# Fitting a minibinder to a charged helical face of a phage protein

How can a small protein hold on to a surface that is both oily and highly charged? The site on this target, a phage protein, is a mostly helical face where leucines and isoleucines lie among arginines and glutamates. A binder has to cover the nonpolar side chains while leaving nearby charges with either a partner or access to water. All structures and binding effects described here come from computation, and none is a laboratory measurement.

Target sequence: MELHELVIEMKLLERRLTLYEEKYGILSEDFYEALMAGKLSRFDEYDETRTDFTRWKGIYETWKRRKKEYDQKLKQQEITEVLRFQPAY

Starting design, a 79-residue minibinder: DELVRKLLEAAENNPDFSDENRELVYGIIEIVQELEEAGMSPAEVRRIIRAVIEDLFSEAPADDEEDIELARSLQRILQ

Folding the sequences together gives this model.
Amino acid sequence: MELHELVIEMKLLERRLTLYEEKYGILSEDFYEALMAGKLSRFDEYDETRTDFTRWKGIYETWKRRKKEYDQKLKQQEITEVLRFQPAY
Amino acid sequence: DELVRKLLEAAENNPDFSDENRELVYGIIEIVQELEEAGMSPAEVRRIIRAVIEDLFSEAPADDEEDIELARSLQRILQ
């Protein structure tokens, strides 16, 4: 997958994450840390938070995998070779 | 323009889509518009968005009906 396509995918994932961040008032990284530490289990009794937290977790885990791919690709390339620039005429 | 119209119709005519999946479609629309404004051809825009969608849904569970339906709708639009 090309770097530009990976950037686009990550931006789409971030829009989905922002929906949950705005709804629940906390950033995805902090949500994920609390969830994985078992601090949010009392919210399992509500259908809404159970569904939302499952989706939020999955989206954030995918975002992290794509960020790792992005970091590896950029680390192995010269930014002058991967920077997209098409002059307007 | 035709792509944007079809995507918008998909987002608005599927009342069973979750807010997150509807937001995904709106995000795709914005990216299509940005790429077209940057001068990219409609064929290249379709190619990029198709590649992104295929990768985005490559890890989706096979039993997630909403994700399956969304992926099918997007693939049909992007063919």

The binder meets the target through helices 2 and 3, the loop after helix 3, and helix 4. Every edit names a binder residue, and each variant is built on and compared with the best design so far.

## The faces of helices 2 and 3

What does D19Y+E23G+L24Q+L35A do to binding?

Result: It is predicted to weaken binding greatly, and no reliable complex emerges. The edits remove binder E23's salt bridge to target R15 and put a polar amide where L24 lay against target L12 and R16. Glycine also tends to destabilize helices. Binder D19 and L35 only graze the target, making them less likely causes, but the edits cannot be separated.

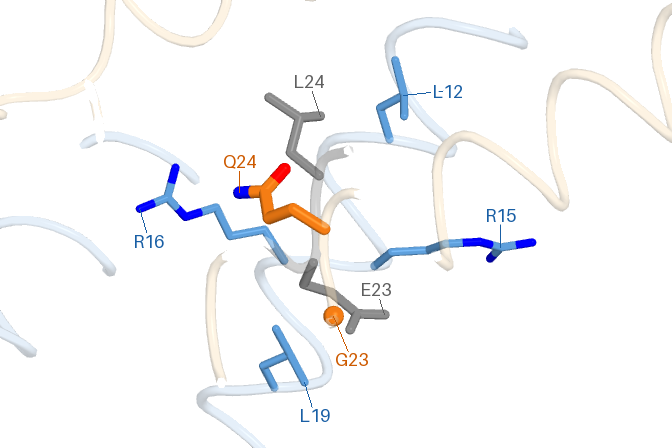
L24Q and E23G near target L12, R15 and R16, with old side chains gray, new ones orange and target residues blue. Dashes in these pictures mark polar contacts in a single prediction; a bond that most other predictions lack is treated as absent in the text.

How does E23I+I48V+D55I+L56I compare?

Result: This variant is predicted to bind far worse, with its placement uncertain. Isoleucine cannot reproduce the salt bridges from binder E23 to target R15 or from D55 to target R66. L56I moves a branch point in a side chain that touches target E9 and L13, while I48V trims a marginal contact. Lost charge pairs and altered shape may both contribute.

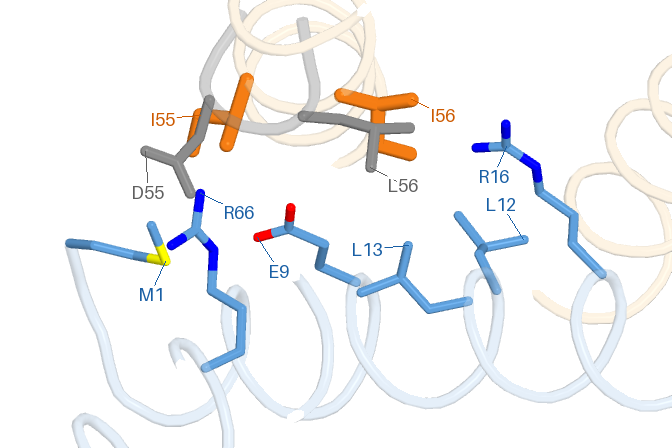
D55I and L56I beside target M1, E9, L13 and R66.

What happens with L24K alone?

Result: The predicted effect is strongly negative, and the binder has no dependable position. Its leucine rests against target L12 and R16. Lysine would bring a positive charge to a nonpolar contact beside an arginine, probably a poor match on both counts.

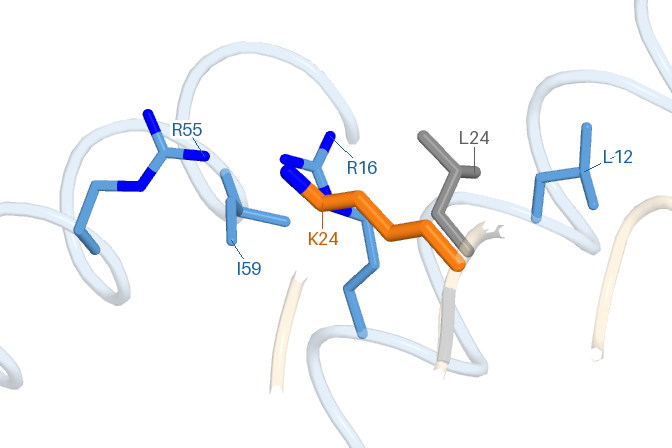
L24K laid onto the earlier design's pose, near target L12 and R16.

## Around target R55

What follows from the charge reversal E20K?

Result: Predicted binding is reduced. Binder E20 forms salt bridges with target R16 and R55, hydrogen-bonds to target Y20 and touches I59. The lysine still touches R55 but places like charge near both arginines, and binder D67 loses its own bridge to R55. This spot appears to prefer an acid.

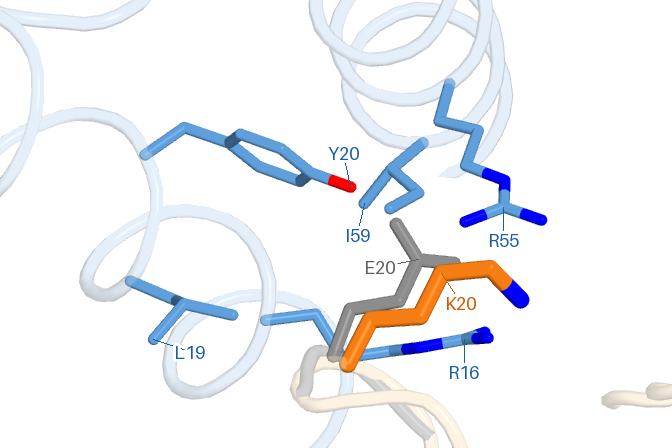
E20K among target R16, Y20, R55 and I59.

What is the effect of D64G, in the loop?

Result: Predicted binding is essentially unchanged, and the edit is not kept. Glycine gives up the salt bridge to target R55, and binder N21's hydrogen bond to target R16 also disappears. The loop's bridge may be dispensable because binder E20 and D67 also pair with R55.

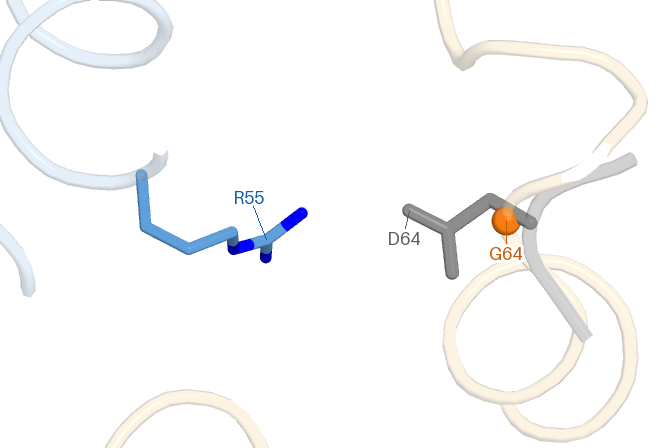
D64G next to target R55.

## The nonpolar strip and its border

Does exchanging isomers with I31L matter?

Result: It is predicted to weaken binding. Binder I31 spans target I8 and L12, whereas leucine reaches only I8. Binder E23 gains contact with target L19, but N21 loses its hydrogen bond to R16. Since the isomers are similarly hydrophobic, shape is the likely difference.

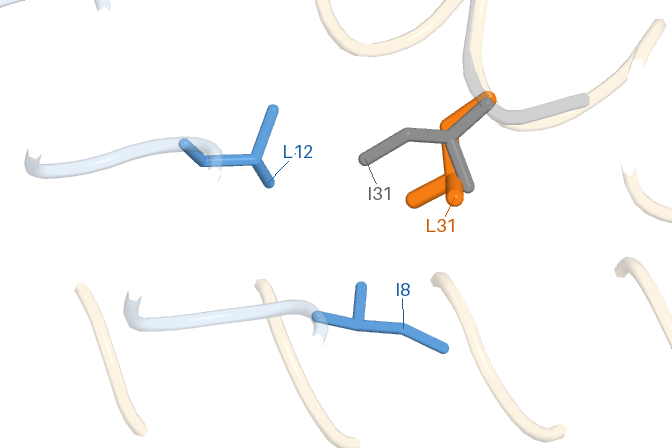
I31L with target I8 and L12.

One helical turn away, what does I28K do?

Result: The variant is predicted to bind much more weakly and cannot be placed reliably. Binder I28 sits against target L12, which offers no partner for a charge. Replacing this nonpolar contact with a group that prefers water probably explains the loss.

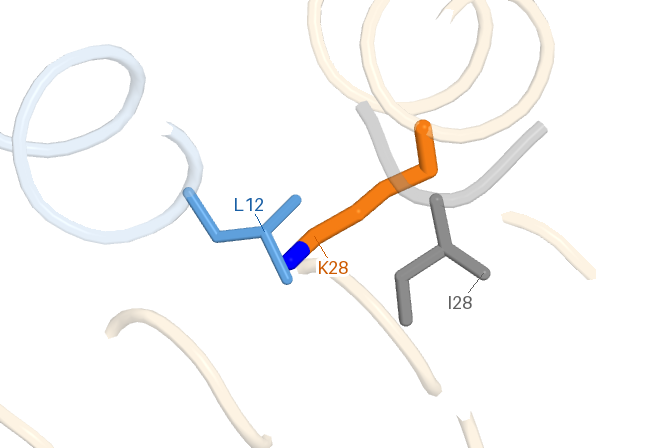
I28K laid onto the earlier design's pose, beside target L12.

How does D19S+E30R+L56R+E59K fare?

Result: Predicted binding is sharply reduced, with no trustworthy arrangement of the chains. Binder E30 pairs with target R15, and E59 with target R65 and R66, so both reversals would turn attraction into repulsion. L56R also puts a charge near target L13, while D19S alters only a glancing contact. No single edit can be blamed.

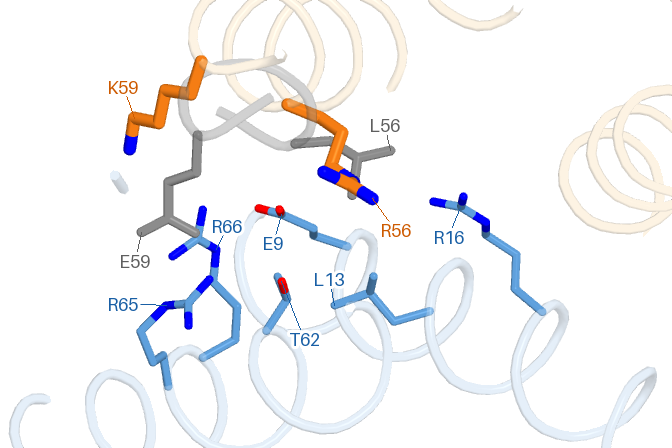
L56R and E59K near target E9, L13, R65 and R66.

And D19Q+I28R+E30L+E59I?

Result: Here the predicted effect is strongly negative, and the bound geometry is unresolved. Binder positions 30 and 59 become nonpolar and cannot keep their salt bridges. Position 28 again carries a charge toward target L12, which, judging from I28K, might be enough by itself.

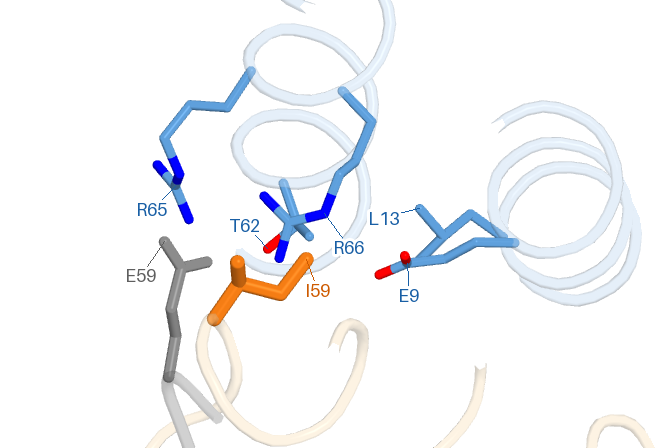
E59I laid onto the earlier design's pose, near target R65 and R66.

What does L56K do on its own?

Result: It is predicted to bind far worse, with no convincing complex. Binder L56 makes a backbone hydrogen bond to target E9 and nestles against E9 and L13. A lysine might in principle pair with that glutamate, but the outcome suggests that leucine's nonpolar fit matters more.

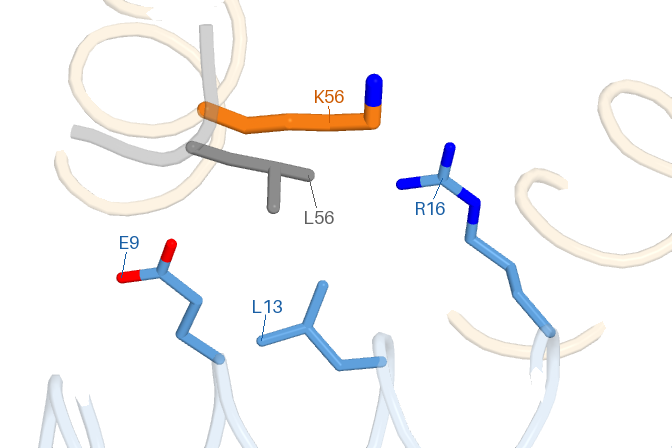
L56K beside target E9, L13 and R16.

What comes of G27D+I28Q+L56R+E59D?

Result: The combination is predicted to weaken binding severely, leaving the binder's placement in doubt. It makes binder positions 28 and 56 polar, and each has already proved sensitive alone. G27D adds bulk and charge where glycine skims target L12 and R15. E59D keeps its charge, and its own effect cannot be read here.

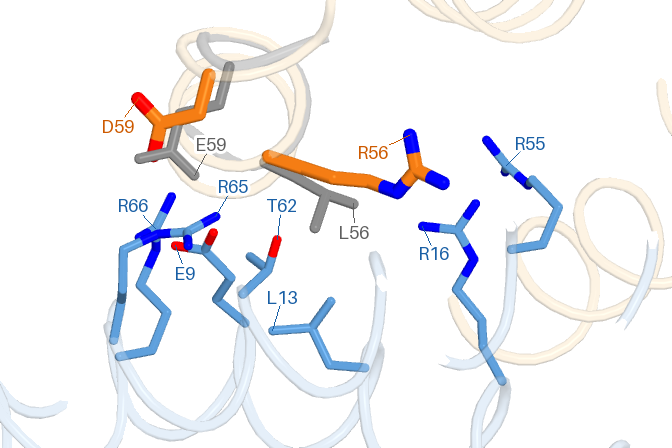
L56R and E59D laid onto the earlier design's pose, near target E9, L13, R65 and R66.

## The start of helix 2 and the side of helix 3

What is the outcome of E20D+A51R+A60L+D63E?

Result: This variant is predicted to bind more tightly and becomes the best design so far, carrying all four edits forward. Binder D20 keeps the salt bridges to target R16 and R55 and now lies against R16, although the hydrogen bonds from position 20 to target Y20 and from N21 to R16 drop out. Binder R51 forms a salt bridge with target E5, which alanine scarcely reached. Positions 60 and 63 make no lasting contact. The new charge pair is a plausible source of the gain, but it is not tested alone.

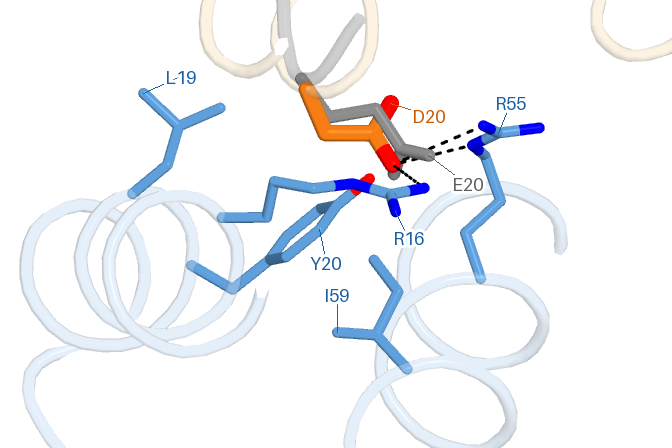
E20D among target R16, Y20, R55 and I59.

On that background, what does D20P+N21R+V52A+E59P do?

Result: Predicted binding falls steeply, and no dependable complex is found. The prolines remove acids that pair with target R16, R55, R65 and R66, and they restrict the backbone. N21R puts a positive charge where asparagine hydrogen-bonds to target R55. V52A shrinks a side chain touching target M1, E5, I8 and E9. Any of these could contribute.

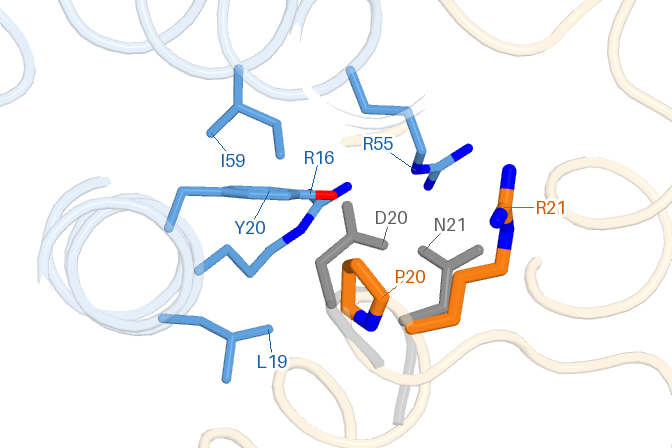
D20P and N21R laid onto the earlier design's pose, near target R16, Y20 and R55.

## Around target I8 and L12

How does the binder respond to I49F?

Result: The edit is predicted to strengthen binding and is carried forward. Binder I49 has no persistent contact with the target, but phenylalanine reaches target I8. The larger ring probably extends the nonpolar interface, and this gain belongs to a single edit.

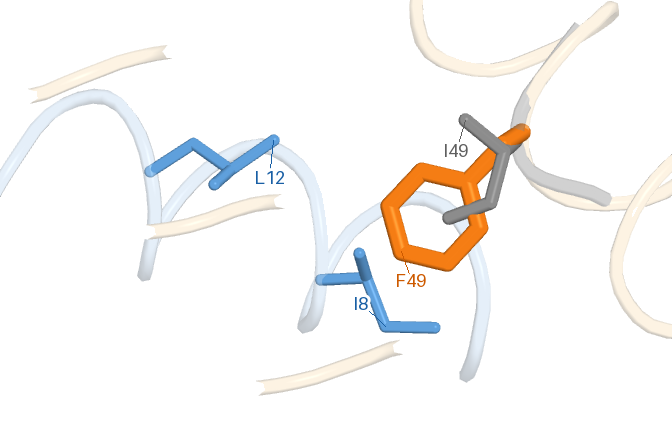
I49F near target I8 and L12.

What about L24V?

Result: It is predicted to bind much worse. Valine still touches target R16 but no longer reaches L12, and a new salt bridge from binder D67 to R16 does not compensate. Together with L24K, this suggests that position 24 needs leucine's reach as well as its nonpolar character.

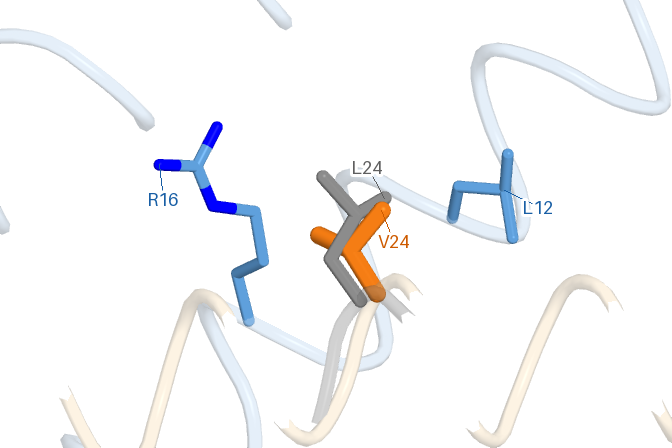
L24V with target L12 and R16.

Where does L24M+I48V+L56I+E59Y leave the design?

Result: The predicted effect is strongly negative, with no reliable binding geometry. The first three edits stay hydrophobic but reshape side chains, including the leucines facing target L12 and L13. E59Y removes the charge paired with target R65 and R66. Shape, charge or both may be responsible.

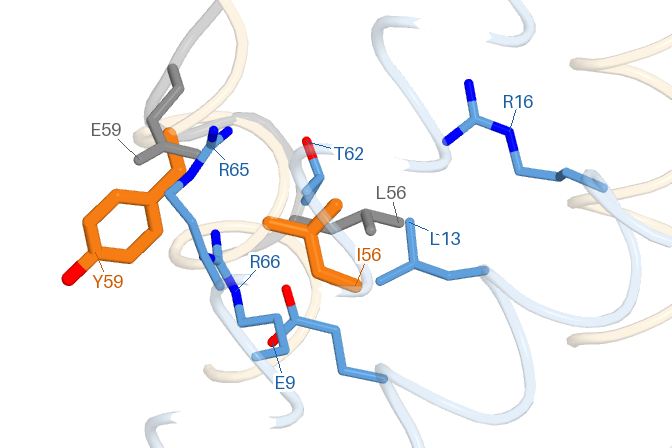
E59Y and L56I laid onto the earlier design's pose, near target E9, L13, R65 and R66.

## The charged margins

What does N21L+D55R+E59D+A62P change?

Result: Predicted binding is improved, and all four edits join the best design so far. Binder D55 pairs with target R66 but sits near the like charges of target E9 and E69. The binder's new R55 bridges to both glutamates and keeps the backbone hydrogen bond to R66, at the price of like charge near that arginine. Binder D59 preserves the bridges to target R65 and R66, and L56 gains contact with target L12.

Binder L21 gives up asparagine's hydrogen bonds to target R16 and R55, and P62 makes no lasting contact. Around target E5, binder R47 loses its salt bridge, and R51 and V52 lose close contact. Better charge matching at binder position 55 is a reasonable explanation for the net gain, though no variant isolates it.

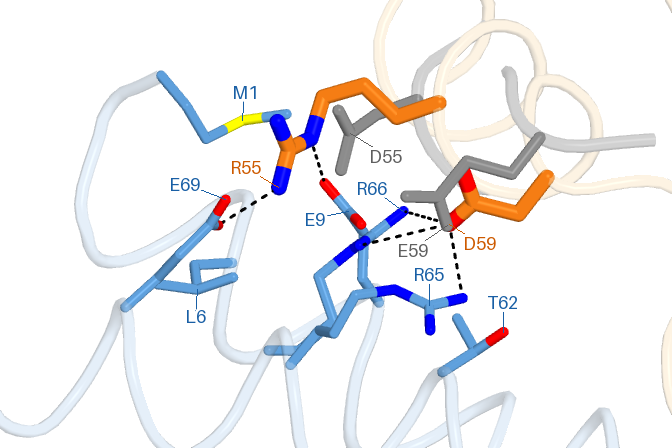
D55R and E59D near target E9, R65, R66 and E69.

What is the effect of Y26R?

Result: The variant is predicted to bind more weakly and is set aside. Both side chains merely brush target R15. Elsewhere, binder V52 regains contact with target E5, while binder R55 loses its snug fit against target E9. These contacts do not clearly explain the decline.

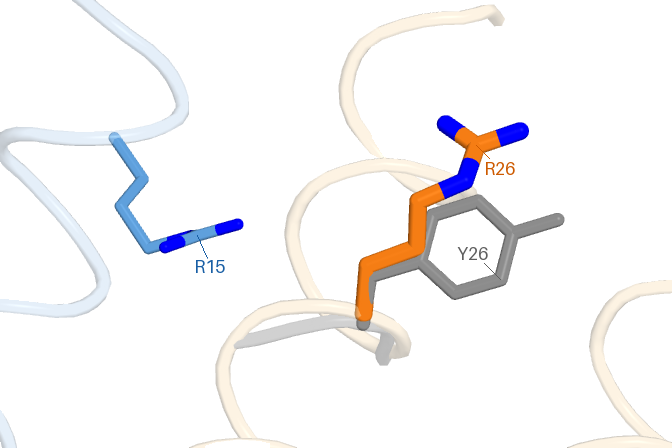
Y26R beside target R15.

## The whole interface

The best design overall carries E20D+N21L+I49F+A51R+D55R+E59D+A60L+A62P+D63E. It is predicted to bind far better than the start, with a confidently modelled interface.

Final sequence: DELVRKLLEAAENNPDFSDDLRELVYGIIEIVQELEEAGMSPAEVRRIFRRVIERLFSDLPPEDEEDIELARSLQRILQ

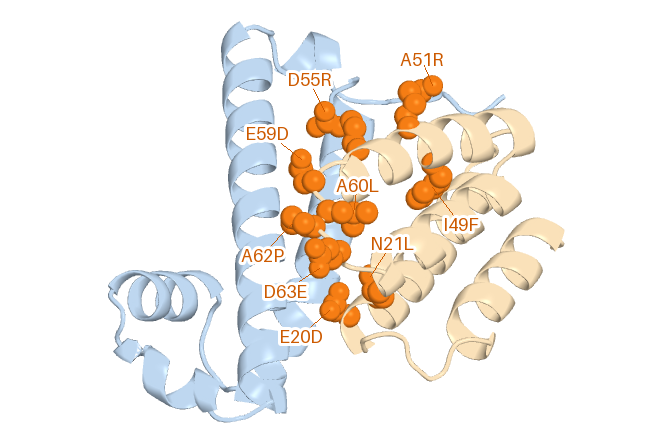
The final complex, with the target pale blue, the binder pale orange and side chains that differ from the start as orange spheres.

The predictions favor a closely fitted nonpolar center over target I8, L12 and L13. Binder L24, I28, I31 and L56 carry it, and F49 extends it. Shape matters, with leucine preferred to valine at 24 and isoleucine to leucine at 31.

Around that center, the predictions favor complementary charges. An acid at binder position 20 meets target R16 and R55. Acids at 23 and 30 face target R15, and one at 59 faces R65 and R66. Arginines at 51 and 55 pair with target E5 and with E9 and E69, respectively. Of these assignments, only position 20 is tested alone, and the loop acid at 64 appears optional.

The changes to avoid, according to the predictions, are a positive charge at binder positions 20, 24, 26, 28 or 56, and any shortening or reshaping that gives up contact with target L12.